# Mutating a minibinder against a DUF4440 domain-containing protein

The target is a DUF4440 domain-containing protein from Cytophagales.

Target sequence: MKSLLIPYCTLLSFVALAQQAPSKSQQEVQHTIITVFEALSNRDSVSLRNNCTTDVRFYEYGESWTIDTLIHRAIIKNTATDFKRTNKFEFINTTIKGDVAWATYNLTSTITSNGNERVVNWNETVILLRERKQWKLAVLQSTRVGK

Starting minibinder: MDKLFLEVVKKIKELKNLEFIELEEEEVEESDKDITISSLKIKLGNYLIEIIHRTNRGEYFRLMVFNQKKKKQTVYAGIKKEKVLKIAKKASKE

Predicted starting complex, target first:
Amino acid sequence: MKSLLIPYCTLLSFVALAQQAPSKSQQEVQHTIITVFEALSNRDSVSLRNNCTTDVRFYEYGESWTIDTLIHRAIIKNTATDFKRTNKFEFINTTIKGDVAWATYNLTSTITSNGNERVVNWNETVILLRERKQWKLAVLQSTRVGK
Amino acid sequence: MDKLFLEVVKKIKELKNLEFIELEEEEVEESDKDITISSLKIKLGNYLIEIIHRTNRGEYFRLMVFNQKKKKQTVYAGIKKEKVLKIAKKASKE
Repeated sequence: MKSLLIPYCTLLSFVALAQQAPSKSQQEVQHTIITVFEALSNRDSVSLRNNCTTDVRFYEYGESWTIDTLIHRAIIKNTATDFKRTNKFEFINTTIKGDVAWATYNLTSTITSNGNERVVNWNETVILLRERKQWKLAVLQSTRVGK
Repeated sequence: MDKLFLEVVKKIKELKNLEFIELEEEEVEESDKDITISSLKIKLGNYLIEIIHRTNRGEYFRLMVFNQKKKKQTVYAGIKKEKVLKIAKKASKE
């Protein structure tokens, strides 16, 4: 007789799982994130800087990089003539609290360089600040997955 | 006018189970150049899809795919029209 009280919780759980497509505001935040990675794909340092705060920090491979370090390593030193990068984002959440936002996502990058194609997977967390009505990347924390 | 985008729209119209939601075109000025930003929002079965192109991005598209059953959002950035159409065609059959 002790198991008779379970049914109520199950029904509430199904109602709570109704999901919506990302809102307009959430898509604006995601746009900045995607544009940063498109800037890397296009080796476009101007677009990269325009979508980041002045003192943005990138945490990669246990290191802390400035935007100048990222530009040097990913754009200036990237000399392969067949370079191509495409990015696939699986957004887990996008949260907005006033002029601060954060997002978490799985990223799959497909990279062609020097005749080879490789696929790299990342788990990433980002913080964005809204400055003069534009969302800008302030912090990126990245962890490589499935080496 | 975004001719590459309209070519994709024409091919999308051939798909089964298609519902048009919204087709938008916006002209903006960036760095003293006129840029057209085009967006097509559609429903294909269980998928909500947005196809975006900017005339200053050459042949590359952005594609947002939302699976309404699984509640999963995927965004493809830097893909060509052939992959856009392939993903849309697969979604129309699911």

All structures and binding outcomes here are computed predictions, not measurements.

## Design 1: L48V, R62M, K71R

How do L48V, R62M and K71R compare with the starting design, the first reference?

Result: Predicted binding is weaker. On binder strand 4, Met62 still touches target Ile34 but lacks arginine's hydrogen bond to target His31 and salt bridge with Glu38, a likely cost despite new contacts elsewhere. Val48 gives up only a glancing contact, and Arg71 stays against target Gln19.

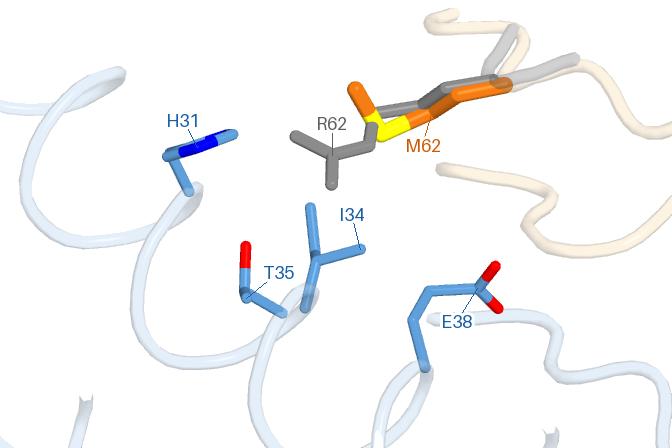
R62M is shown with the old side chain gray, the new one orange, and target His31, Ile34, Thr35 and Glu38 blue. The close-ups each come from a single predicted structure, whose polar contacts are dashed; some don't hold up in repeat predictions, and the text doesn't count them.

## Design 2: R62Y, K71D, V75E

What follows from R62Y, K71D and V75E?

Result: The design scores far below the reference, and its placement on the target is uncertain. Val75, on binder strand 5, normally nestles against target Ile34, Phe89 and Phe91. A charge probably suits this hydrophobic patch poorly, though losing Arg62 or Lys71 may also matter.

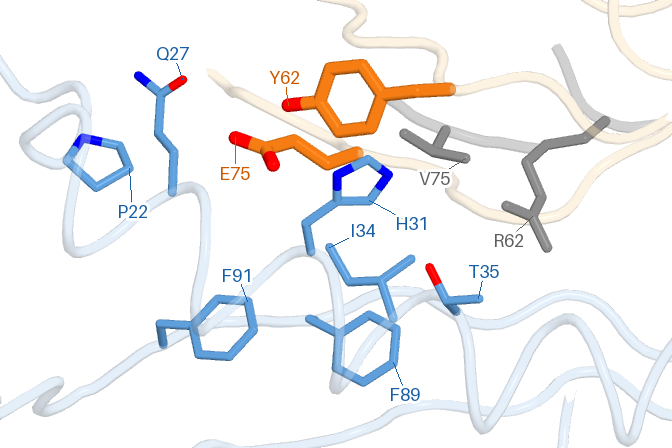
V75E and R62Y appear with target His31, Ile34, Phe89 and Phe91.

## Design 3: R57S, Y76N, A77N

Do R57S, Y76N and A77N change predicted binding?

Result: It is essentially unchanged, and the reference stays. Binder loop residue 57 loses its salt bridge with target Glu38, but Asn77 gains a hydrogen bond to that carboxylate, perhaps compensating. Asn76 lies against target Lys88, as tyrosine does.

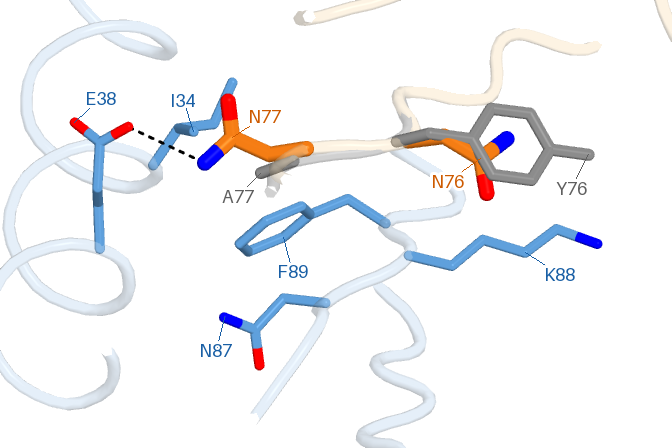
A77N and Y76N are drawn with target Ile34, Glu38, Asn87 and Lys88.

## Design 4: E50R, Y76K

What happens with E50R and Y76K?

Result: Computed binding goes down sharply, even though Arg50 on binder strand 3 gains a hydrogen bond to target Gln27. Lys76 replaces an aromatic ring with a positive charge beside target Lys88, which also loses its contact with binder Thr74. Repulsion is plausible, but neither mutation is tested alone.

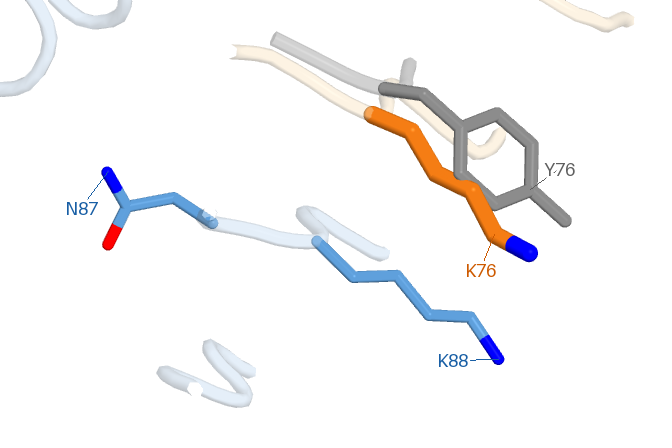
Y76K is shown with target Asn87 and Lys88.

## Design 5: E50Q, R57E, A77M

How does a design with E50Q, R57E and A77M fare?

Result: It is a much poorer predicted binder. Glu57 turns a salt bridge with target Glu38 into a meeting of like charges. Met77 reaches further than alanine, touching target Ile34 and Phe89, and may crowd the site. Gln50, like glutamate, only grazes target Gln27.

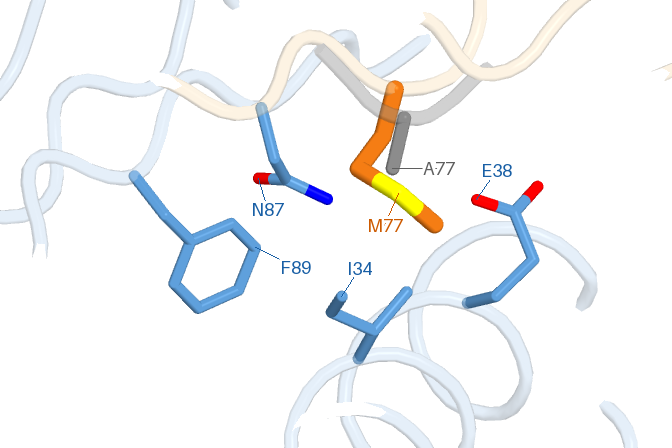
A77M appears with target Ile34, Glu38, Asn87 and Phe89.

## Design 6: F66V, K71L

What is the effect of F66V and K71L?

Result: Predicted binding is reduced. Val66 on binder strand 4 still meets target loop residues Gln20 and Ala21, while residue 71 trades target Gln19 for Gln20 and the binder shifts. Valine may support this loop less well than a broad phenyl ring.

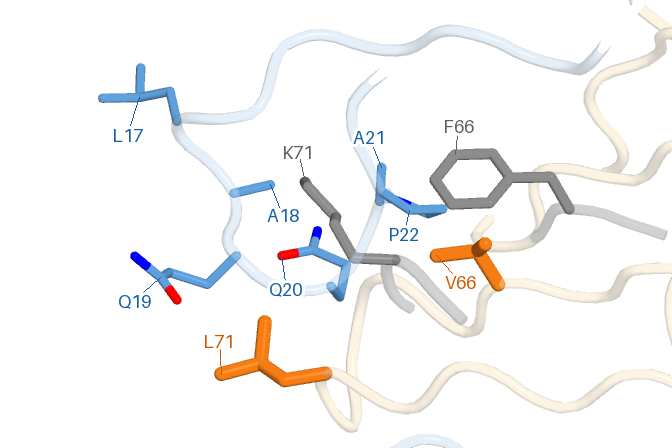
F66V and K71L are drawn with target Gln19, Gln20, Ala21 and Pro22.

## Design 7: F66M, K71A, Q73S

Where do F66M, K71A and Q73S leave the design?

Result: It scores far below the reference, with no reliably modelled binding position. The original Gln73 rests against target Pro22 and Phe91 and hydrogen-bonds to Gln30. Serine is probably too short to do the same, and the other mutations may loosen the hold on the target loop.

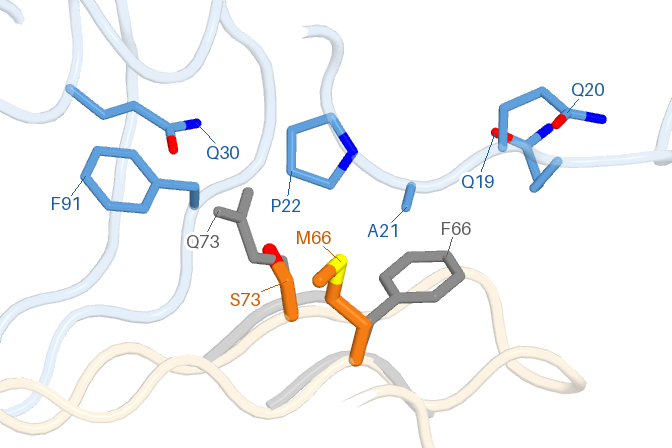
Q73S and F66M are overlaid on the earlier design's pose, with target Gln20, Pro22, Gln30 and Phe91.

## Design 8: E50P, F66L, T74V

How does computed binding respond to E50P, F66L and T74V?

Result: It drops steeply. The binder moves, residue 66 loses target Gln20, and Ala77 slips off target Glu38, while Val74 keeps threonine's contact with target Lys88. Pro50 lacks a backbone amide hydrogen and may also disturb binder strand 3.

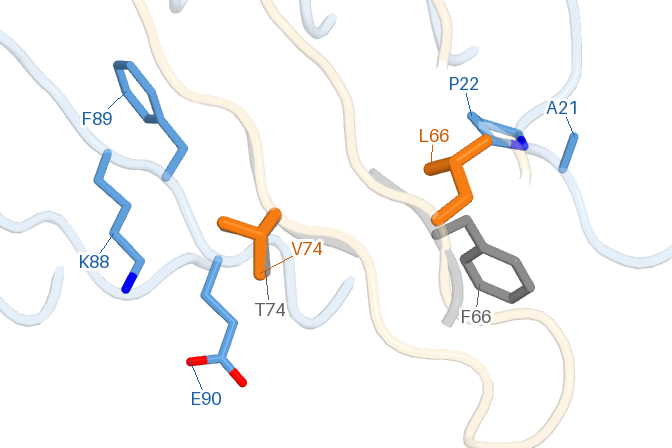
F66L and T74V appear with target Ala21, Pro22 and Lys88, the old binder superimposed on the new pose.

## Design 9: L48Y, A77M

What comes of pairing L48Y with A77M?

Result: Predicted binding is much weaker. Tyr48 loses leucine's faint contact with target Ala21. Met77 adds packing against target Phe37, Asn87 and Phe89, yet both designs containing it fare badly. That suggests excess bulk, although each carries other changes.

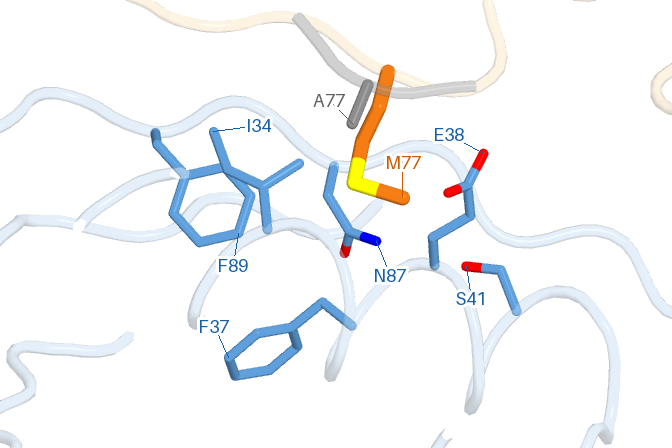
A77M is shown with target Phe37, Glu38, Asn87 and Phe89.

## Design 10: S31D, T74I, A77S

What happens with S31D, T74I and A77S?

Result: Predicted binding is improved, and this design becomes the reference. Ser77 keeps alanine's backbone bond to target Asn87 and adds a small hydroxyl that hydrogen-bonds to Glu38. Ile74 stays against target Lys88, binder Lys72 now meets target Glu90, and loop residue Asp31 has no lasting partner. No single mutation can be credited.

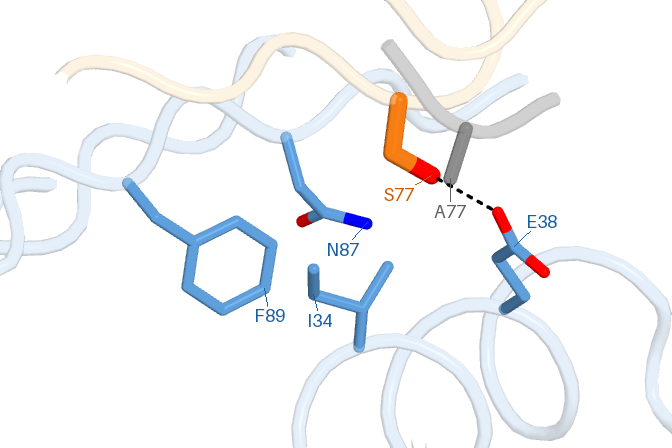
A77S is drawn with target Ile34, Glu38, Asn87 and Phe89.

## Design 11: E50Q, I52T

How do E50Q and I52T, both on binder strand 3, perform?

Result: The design scores above the reference and replaces it. Residue 50 still only brushes target Gln27, and residue 52 makes no consistent contact before or after. Binder Arg62 gains a hydrogen bond to target Thr35, so the benefit may be indirect.

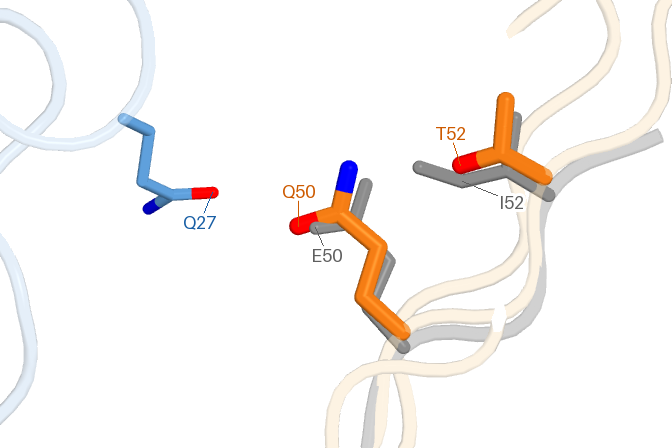
E50Q and I52T appear with target Gln27.

## Design 12: Q50N, F66H, K71E

What do Q50N, F66H and K71E do?

Result: They make a far poorer predicted binder. His66 retains phenylalanine's packing against target Gln20, Ala21 and Pro22 and adds hydrogen bonds to that loop's backbone. Binder residues 50 and 71 remain marginal, so the contacts do not explain the loss.

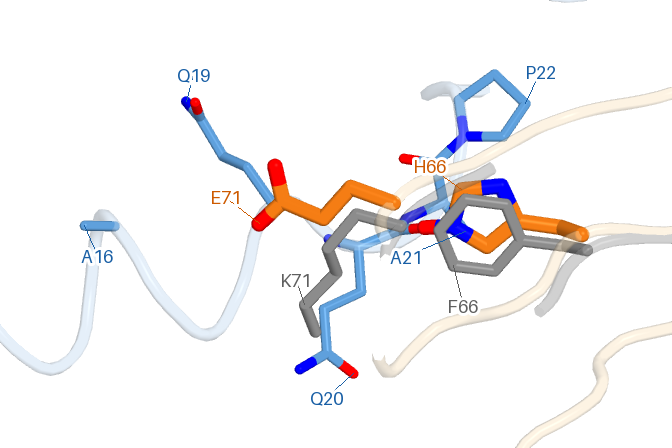
F66H and K71E are shown with target Gln19, Gln20, Ala21 and Pro22.

## Design 13: D31A, S77A

Do D31A and S77A move computed binding?

Result: It holds about level, and the reference is kept. Ala31 loses a faint contact with target Val46, and Ala77 leans on target Glu38 instead of hydrogen-bonding to it. Neither replaced side chain appears essential in this design.

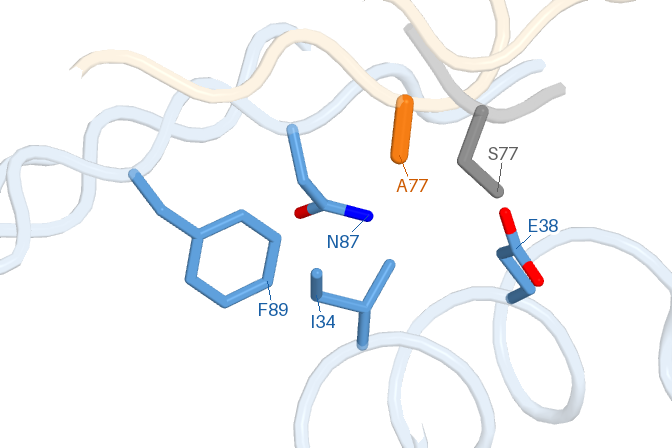
S77A appears with target Ile34, Glu38, Asn87 and Phe89.

## Design 14: E24K, I37V, K93D

What is the effect of E24K, I37V and K93D?

Result: Predicted binding is stronger, making this the new reference. These positions, on binder strand 1, strand 2 and helix 2, have no persistent target contact before or after. Elsewhere, binder Glu30 and Asp31 gain hydrogen bonds to target His31 and Ser47 respectively, perhaps through a subtle adjustment of the fold.

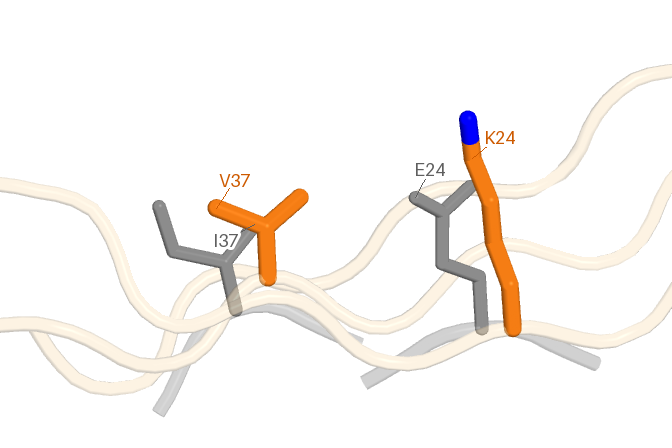
E24K and I37V are shown, with no target residue near enough to draw.

## Design 15: E59G, L63Q

How do E59G and L63Q compare with the reference?

Result: Predicted binding is about the same, and neither is carried forward. Binder residues 59, in a loop, and 63, on strand 4, lack stable target contacts in either form. Binder Glu30 loses its bond to target His31 at little apparent cost.

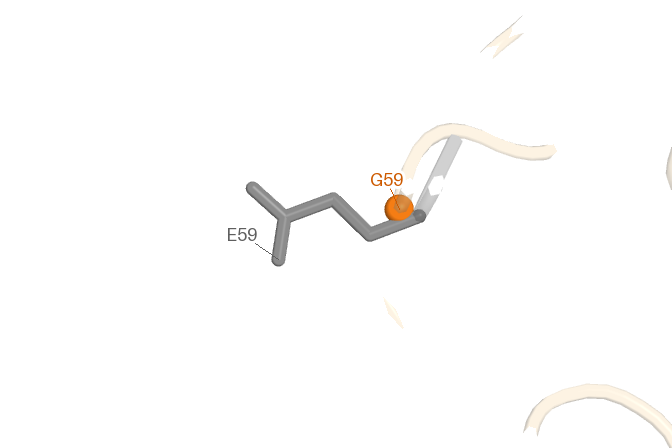
E59G is shown, with no target residue within drawing range.

## Design 16: Q73H, S77Q

What follows from Q73H and S77Q?

Result: Computed binding goes down. His73 preserves the packing but loses glutamine's hydrogen bond to target Gln30. The longer Gln77 trades serine's bond to target Glu38 for one to Asn87, and binder Glu30 and Asp31 lose their target contacts. Either mutation could be responsible.

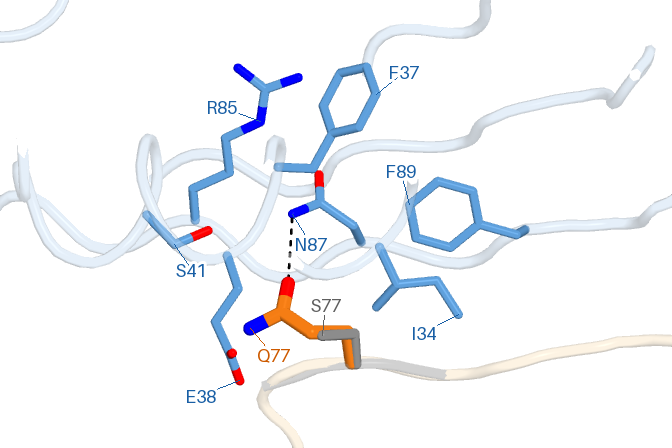
S77Q is drawn with target Ile34, Glu38 and Asn87.

## What this target wants

Design 14 is the best overall and a far better predicted binder than the start. It carries E24K, S31D, I37V, E50Q, I52T, T74I, A77S and K93D.

Final sequence: MDKLFLEVVKKIKELKNLEFIELKEEEVEEDDKDITVSSLKIKLGNYLIQITHRTNRGEYFRLMVFNQKKKKQIVYSGIKKEKVLKIAKKASDE

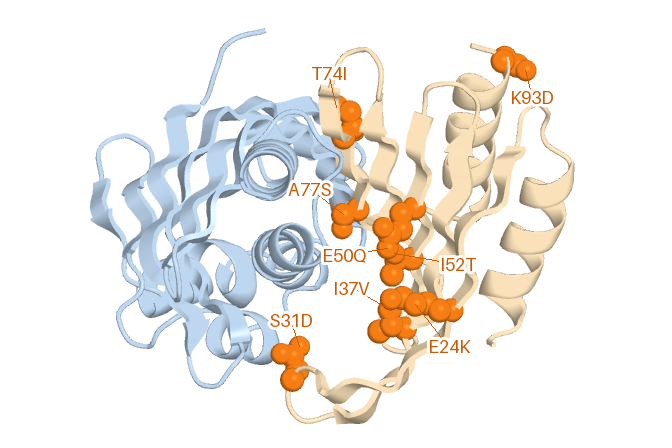
The final complex shows the target in pale blue, the binder in pale orange, and side chains changed from the start as orange spheres.

The predictions favor a binder strand whose residues 73, 75 and 77 pair, backbone to backbone, with target Phe91, Phe89 and Asn87. Along it, they favor Gln73 to reach target Gln30, hydrophobic Val75 against target Ile34 and Phe91, uncharged residues at 74 and 76 beside target Lys88, and a compact residue such as serine or alanine at 77.

Beyond that strand, the preferred designs hold Phe66 against the target loop at Gln20 and Ala21. They face the target helix with Arg62, which engages its His31, Thr35 and Glu38, supported by binder Arg57.

The predictions argue against acidic residues at binder positions 57 and 75, lysine at 76, long side chains at 77, proline at 50, and replacing Arg62, Phe66 or Gln73. Because every design combines mutations, each of these preferences is an inference.